User: The target is an OB domain-containing protein from Archaea.

Target sequence: MKAKDLRAESKVDSIELTVTSKGEVREFSSRSGAVGKVCDCKVKDADGDELQVTLWNEEIERVQANDRIRISNGWVREWRGNLQVSAGRYGRLEVLK

Starting minibinder: SSDFYFLRYLLRLEPGEPAGEFESEVRELLERNPDSRRVRRLIREAGDEAERILEEAEDDRRERRRRARRFFRRRRREVRRIMREQ

Computed backbone of the complex, before any changes:
């Protein structure tokens, strides 16, 4: 799939993207003691269309700027007109060689 | 805030249109009211409740989804109420 095929609040079966930059890593915790990290990244598809990918926890360390990645069985969200894709609980993020 | 990022994390675990809409509405409310104790409490309580739903119904997807629907209906109403009062 390409960025132009995505719609907010829908599943993405598989999309290949190039990471153009990583945003700031934010840490979070809950009163129950759960902890985690999140990082929003800018990416583009093969057509040069830009979107964002949200990385969670260990995904953050696996992904660097300029990496090619594949998100399988992911979910699409939208904020201020920008699409944001993540693997979520049921998806997978792969770094391609 | 930390509480908002935790809420975002929880909302991605059961993706869907209500979760995405709720996330956007909460983000808007927080951006308009970054220092409000009421908004911070709303976010924290929503995260705590979402966490409980995911934990208590961990092995029962149907029940988890049922509780999520009630959660979104109630919490989105609360967000909209605060937005109107401003």
């Amino acid at each position: 799939m390409k960025a132009k095929d995505l719609r907010a609040e829908s599943k993405v079966d598989s999309i290949e993207l190039t990471v153009t930059s990583k945003g700031e890593v934010r840490e979070f915790s809950s009163r129950s003691g759960a902890v985690g990290k999140v990082c929003d990244c800018k990416v583009k598809d093969a057509d040069g269309d830009e979107l964002q990918v949200t990385l969670w926890n260990e995904e953050i360390e696996r992904v660097q700027a300029n990496d090619r990645i594949r998100i399988s069985n992911g979910w699409v969200r939208e904020w201020r007109g920008n699409l944001q894709v993540s693997a979520g609980r049921y998806g997978r993020l792969e770094v391609l060689k | 805030s930390s509480d908002f990022y935790f809420l975002r994390y929880l909302l991605r675990l059961e993706p869907g249109e209500p979760a995405g809409e709720f996330e956007s509405e909460v983000r808007e409310l927080l951006e308009r009211n970054p220092d409000s104790r009421r908004v911070r409490r709303l976010i924290r309580e929503a995260g705590d409740e979402a966490e409980r739903i995911l934990e208590e119904a961990e092995d029962d997807r149907r029940e988890r989804r049922r509780r999520a629907r009630r959660f979104f209906r109630r919490r989105r109403r609360e967000v909209r109420r605060i937005m109107r009062e401003q």

Every structure here is modelled, and every effect on binding comes from a computed score rather than an experiment.

The first round gives the binder asparagine in place of Leu11 and phenylalanine in place of Leu54. What happens?

Advisor: Leu11 hydrogen-bonds through its backbone to target Arg77, and Leu54 grazes target Arg89. The variant is predicted to bind far worse, so the start remains the working design. With no reliable placement on the target, neither change can be singled out.

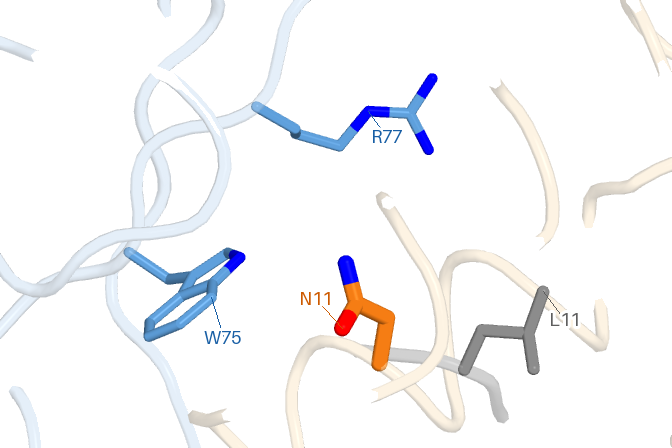
Asparagine in place of Leu11 near target Trp75 and Arg77, with the old side chain gray, the new one orange and target residues blue. In every panel, a dashed line is a polar contact in that particular model; the text goes by what most predictions agree on, which may be fewer bonds.

User: What about tyrosine in place of Phe6, with arginine in place of Glu23?

Advisor: Phe6 rests against target Phe28 and Ser30, while Glu23 forms a salt bridge with target Arg77. The calculation strongly disfavors the pair, which is dropped. The pose is uncertain, though an arginine facing Arg77 could replace attraction with repulsion.

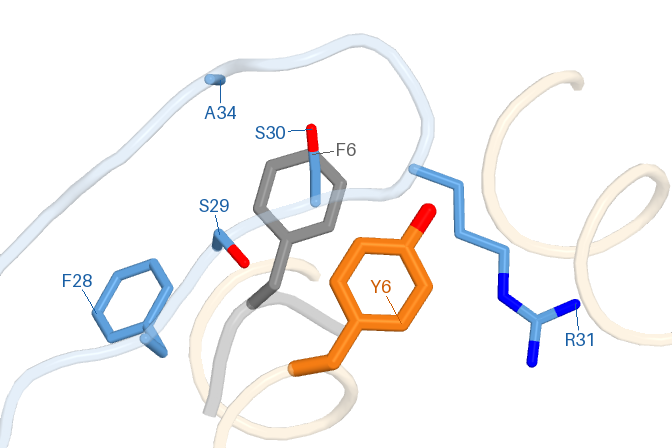
Tyrosine in place of Phe6, near target Phe28 and Ser30.

User: And tyrosine in place of Ser2, with methionine in place of Phe6?

Advisor: Both original residues touch target Phe28; Ser2 also hydrogen-bonds to the target's Ser29 backbone. Predicted binding is much weaker, and neither change stays. Tyr2 lies against target Ser30 and Arg31, and Met6 spans target Phe28 through Ser30. Bulky tyrosine may shift the first helix, since binder Leu11 also loses its backbone bond.

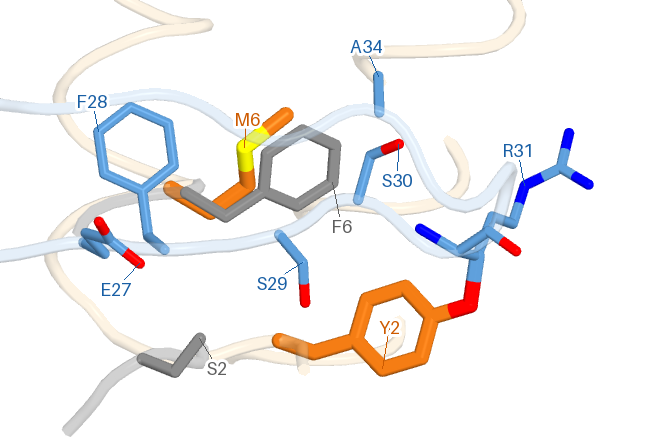
Methionine in place of Phe6 and tyrosine in place of Ser2, along target Phe28 through Arg31.

User: How about proline in place of Glu28 and glutamine in place of Arg44?

Advisor: Glu28 brushes target Trp79, and Arg44 leans on the like-charged target Arg31. This ranks far worse and is discarded. No dependable pose emerges; proline, lacking a backbone amide hydrogen, may disrupt the binder's second helix.

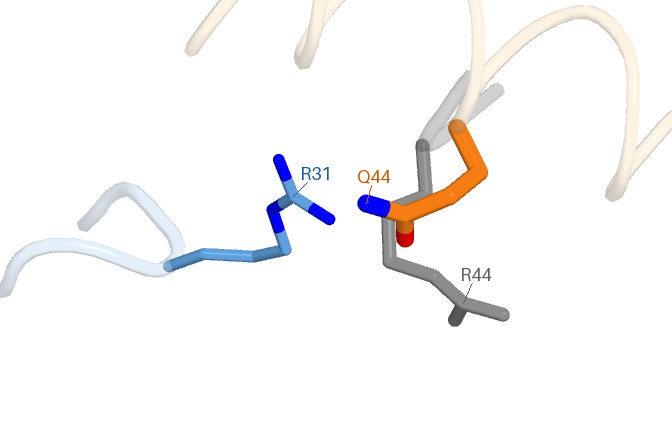
Glutamine in place of Arg44, beside target Arg31.

User: What does asparagine in place of Ser24 do alone?

Advisor: Ser24, in the second helix, sits against target Trp79. The variant is predicted to bind better and becomes the working design. Asn24 keeps that contact and hydrogen-bonds to the backbone of target Glu78. The amide's longer reach probably explains the gain, which comes even though binder Glu14 loses its hydrogen bond to target Tyr90.

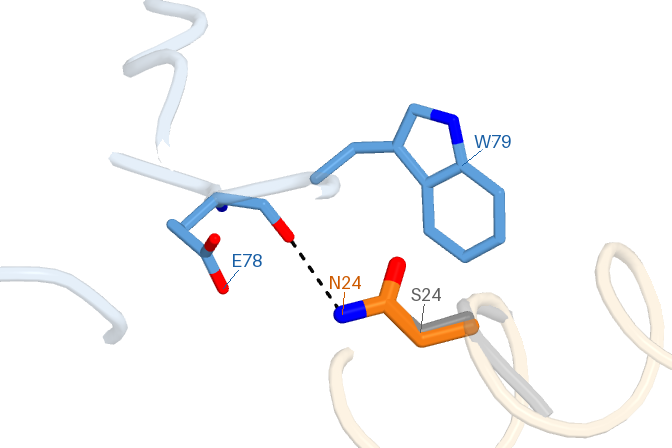
Asparagine in place of Ser24, beside target Glu78 and Trp79.

User: Next, aspartate in place of Tyr5 and isoleucine in place of Arg12?

Advisor: From the first helix, Tyr5 contacts target Arg26, Phe28 and Val38, and Arg12 contacts target Trp56 and Gly88. The calculation favors the pair, and both carry forward. Asp5 forms a salt bridge with Arg26 while retaining the other two contacts. Ile12 settles against target Trp75, Ser86 and Gly88, and binder Glu14 regains its hydrogen bond. Charge pairing and nonpolar packing against an aromatic ring could each contribute.

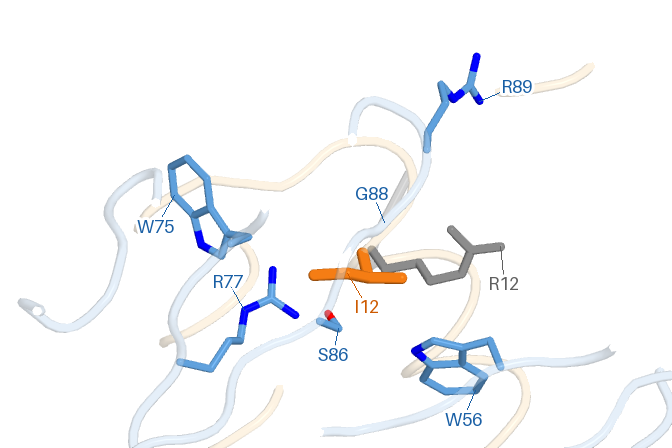
Isoleucine in place of Arg12, among target Trp56, Trp75, Ser86 and Gly88.

User: What follows from leucine in place of Phe6 and threonine in place of Gly16?

Advisor: Phe6 lies on target Phe28 and Ser30; Gly16, in a loop, skims target Glu9, Trp75 and Arg77. The result is superior by the score and becomes the working design. Leu6 adds target Ser29 to the old contacts, while Thr16 remains peripheral. Elsewhere, binder Glu28 pairs with target Arg80, and binder Arg61 reaches target Tyr90. The binder may seat better overall, but the two changes' effects cannot be separated.

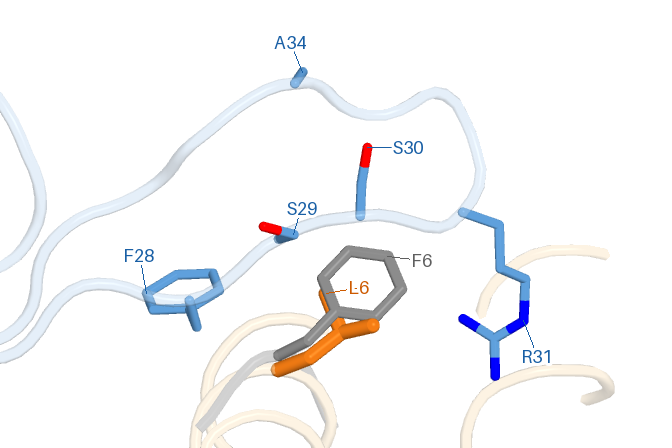
Leucine in place of Phe6, beside target Phe28, Ser29 and Ser30.

User: And proline in place of Leu6, with methionine in place of Glu28?

Advisor: Leu6 covers target Phe28 through Ser30, and Glu28 bridges to target Arg80. Predicted binding is far weaker, so both are rejected. The complex cannot be modelled with confidence; proline plausibly distorts the first helix where it meets the target.

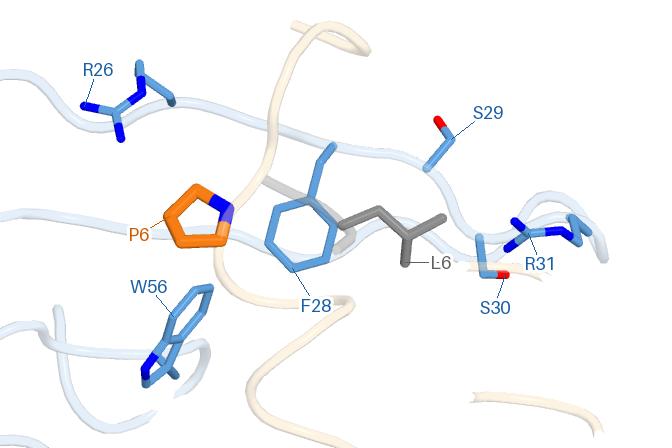
Proline in place of Leu6, overlaid on the earlier design's pose near target Phe28, Ser29 and Ser30.

User: What about glutamine in place of Asp48?

Advisor: Asp48, in the third helix, makes a salt bridge with target Arg31. The ranking hardly moves, and aspartate stays. Gln48 still touches Arg31 without the charge pairing, suggesting that this bridge adds little.

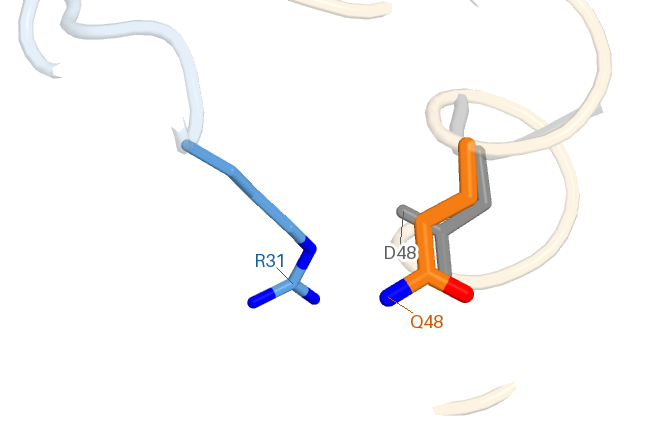
Glutamine in place of Asp48, beside target Arg31.

User: How do arginine in place of Leu11 and serine in place of Glu14 fare?

Advisor: Leu11 now only grazes target Arg77, while Glu14, in the loop, lies against target Tyr90 and hydrogen-bonds to it. The pair is far inferior by the score and is set aside. Arg11 presses a positive charge against Arg77, and Ser14 has no lasting target contact. Repulsion, the lost loop contact or both may be responsible.

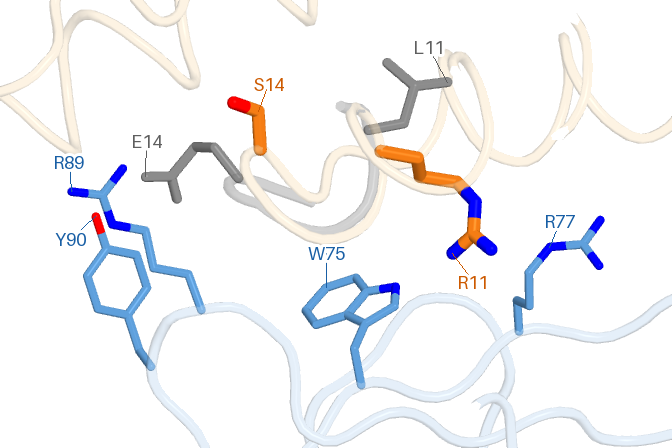
Arginine in place of Leu11 and serine in place of Glu14, near target Arg77 and Tyr90.

User: And methionine in place of both Leu13 and Leu54?

Advisor: Both leucines lightly touch target Arg89, and Leu13 also brushes target Tyr90. Predicted binding is about the same, so the leucines remain. Met13 rests against Arg89, while Met54 makes no steady contact. Extra packing here seems to offer little.

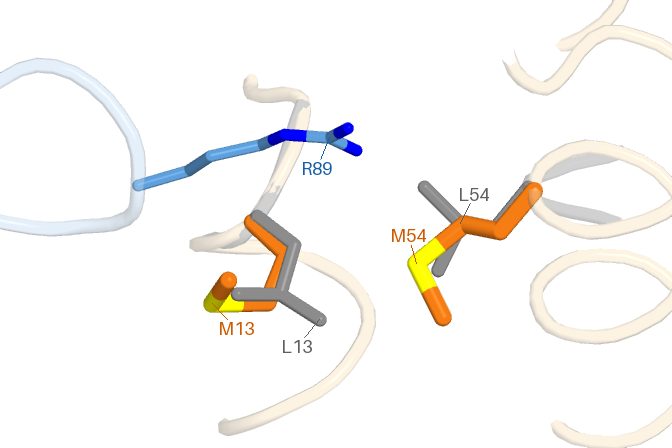
Methionine in place of Leu13 and Leu54, near target Arg89.

User: What about lysine in place of Glu23 and asparagine in place of Glu28?

Advisor: These glutamates pair with target Arg77 and Arg80, respectively. The calculation has no clear preference, and the working design stands. Lys23 scarcely reaches target Arg77 and Glu78, and Asn28 lies on target Trp79. Both bridges appear dispensable, so losing Glu23 probably does not by itself explain the second round.

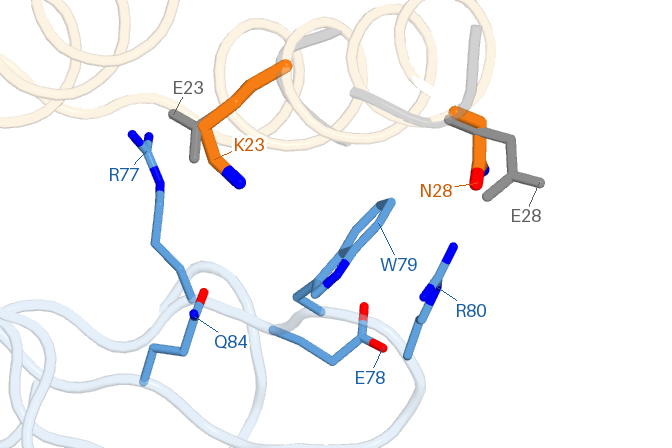
Asparagine in place of Glu28 and lysine in place of Glu23, near target Arg77, Trp79 and Arg80.

User: Next, tyrosine in place of Leu11 and glutamine in place of Glu31?

Advisor: Leu11 skims target Arg77, and Glu31 bridges to target Arg80. The variant ranks about level and is not adopted. Tyr11 hydrogen-bonds to target Glu9 and Trp75 and lies against target Trp75 and Arg77. Gln31 touches target Trp79 and hydrogen-bonds to Arg80. These gains may merely offset losses, including the bridge and binder Glu17's contact with Glu9.

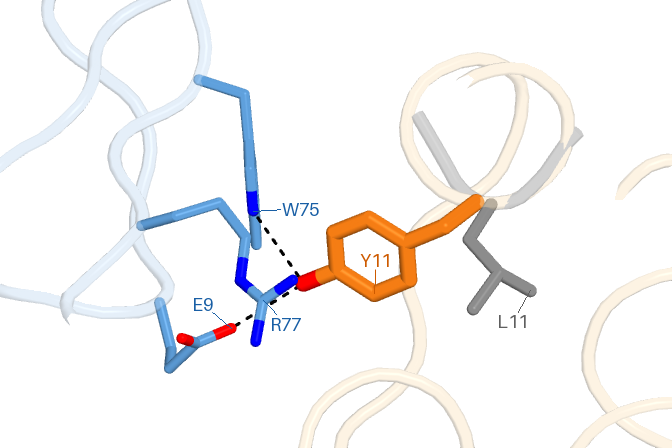
Tyrosine in place of Leu11, among target Glu9, Trp75 and Arg77.

User: What happens with alanine in place of Leu6 and isoleucine in place of Glu28?

Advisor: Leu6 spans target Phe28 through Ser30, and Glu28 pairs with target Arg80. Predicted binding is essentially unchanged, and neither is kept. Ala6 still reaches Phe28 and Ser30, while Ile28 meets target Trp79. Binder position 6 apparently needs little bulk.

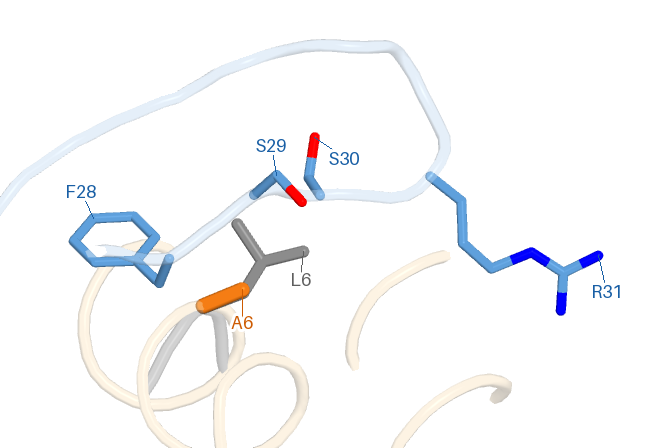
Alanine in place of Leu6, beside target Phe28 and Ser30.

User: And glutamate in place of Tyr9?

Advisor: Tyr9, in the first helix, nestles against target Phe28 and Trp56. The variant is predicted to bind worse, so tyrosine stays. Glu9 touches both rings and adds a hydrogen bond to target Asn57, but binder Ser2 loses its bond to target Ser29. This aromatic patch probably suits a ring better than a carboxylate, which is costly to remove from water.

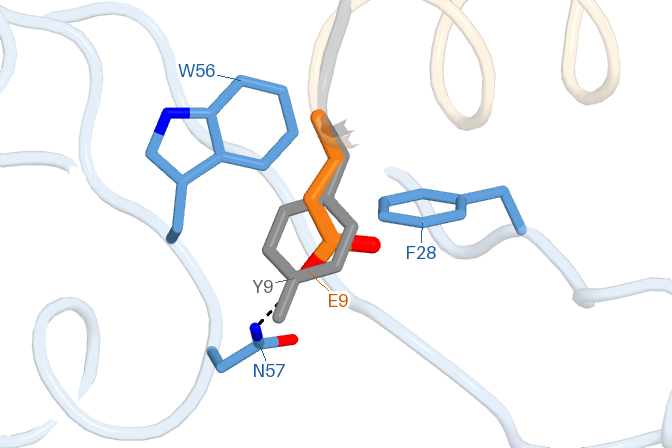
Glutamate in place of Tyr9, beside target Phe28, Trp56 and Asn57.

User: How about histidine in place of Leu13 and glutamate in place of Arg61?

Advisor: Leu13 grazes target Arg89 and Tyr90, and Arg61 leans on that tyrosine from the fourth helix. The calculation disfavors the pair, which is dropped. His13 contacts Arg89 and Glu61 still meets Tyr90, so the contacts do not explain the decline.

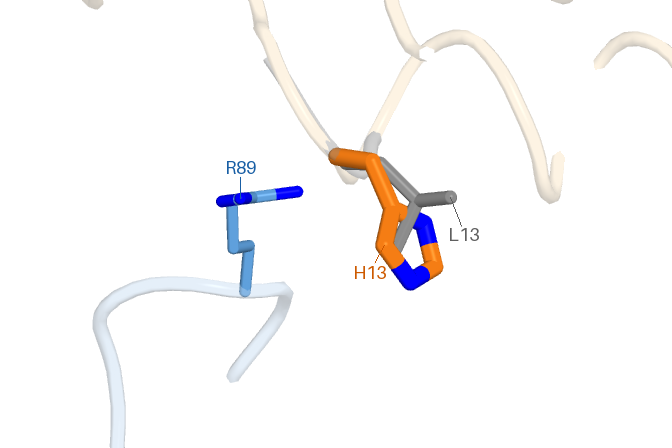
Histidine in place of Leu13, beside target Arg89.

User: What of leucine in place of Arg8 and valine in place of Glu28?

Advisor: Arg8, though near the positive target Arg26, bridges to target Asp40, hydrogen-bonds to target Thr54 and lies on target Trp56. Glu28 pairs with target Arg80. This ranks worse, leaving the working design intact. Leu8 retains only Trp56, and Val28 touches target Trp79. Since variants with asparagine or isoleucine at binder position 28 hold level, losing Arg8's polar contacts is the likelier cause.

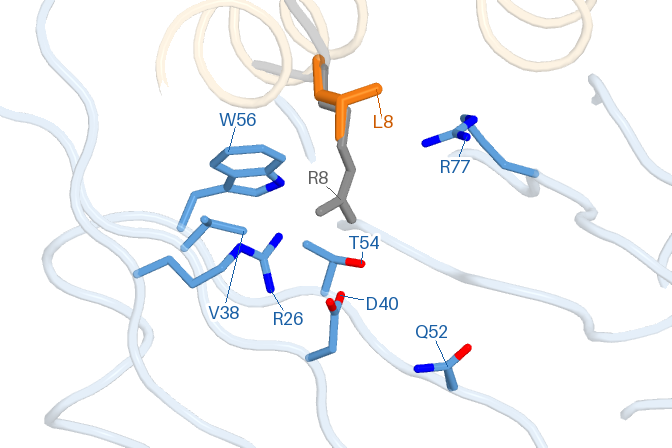
Leucine in place of Arg8, among target Arg26, Asp40, Thr54 and Trp56.

User: And histidine in place of Ser2?

Advisor: Ser2 touches target Phe28 and bonds to the target's Ser29 backbone. The two designs are comparable by the score, so serine remains. His2 keeps only the Phe28 contact, suggesting that the hydrogen bond is not essential.

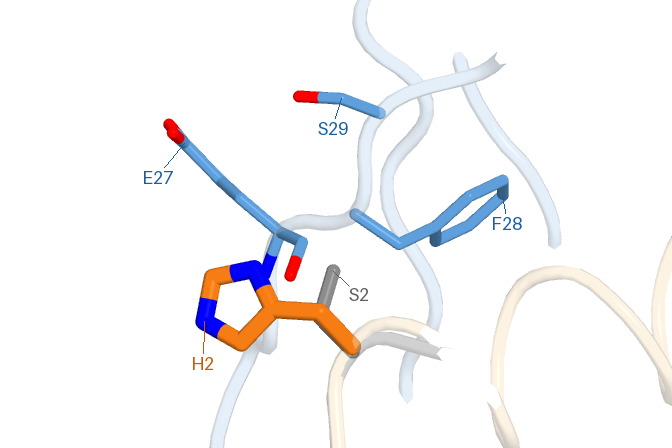
Histidine in place of Ser2, near target Glu27, Phe28 and Ser29.

User: Which design ranks best overall?

Advisor: The working design from round seven: SSDFDLLRYLLILEPTEPAGEFENEVRELLERNPDSRRVRRLIREAGDEAERILEEAEDDRRERRRRARRFFRRRRREVRRIMREQ

It carries Asp5, Leu6, Ile12, Thr16 and Asn24, has a confidently modelled interface, and is predicted to bind far better than the start.

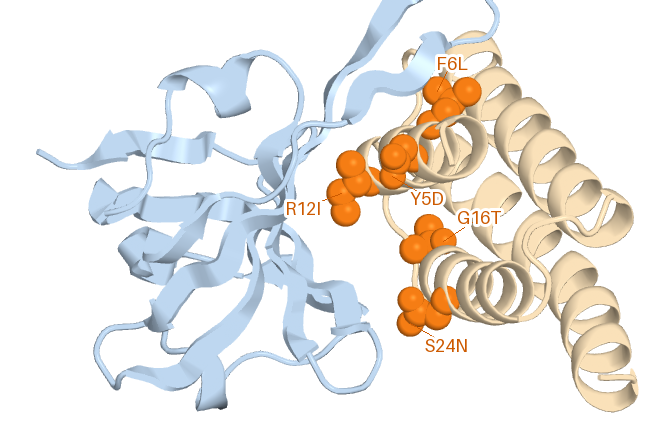
The final complex, with the target pale blue, the binder pale orange and side chains that differ from the start as orange spheres.

User: What does this target want from a binder?

Advisor: The predictions favor a first helix that matches the aromatic and charged residues on the target's strands. That means an aromatic ring at binder position 9 against target Phe28 and Trp56, and probably arginine at 8 for target Asp40 and Thr54. They also favor aspartate at 5 facing target Arg26, a branched nonpolar residue at 12 against target Trp75, and leucine or alanine at 6, although that evidence comes from paired changes.

In the second helix, the calculation prefers asparagine at 24, reaching the target's Glu78 backbone beside Trp79. The salt bridges from binder positions 23, 28, 31 and 48 appear replaceable, and extra contacts alone do not ensure a better ranking.

The predictions argue against glutamate at binder position 9. Less certainly, because other changes accompany them, they also discourage proline within the first two helices, tyrosine at 2, arginine at 11 beside target Arg77, and shortening Glu14 until it no longer reaches the target.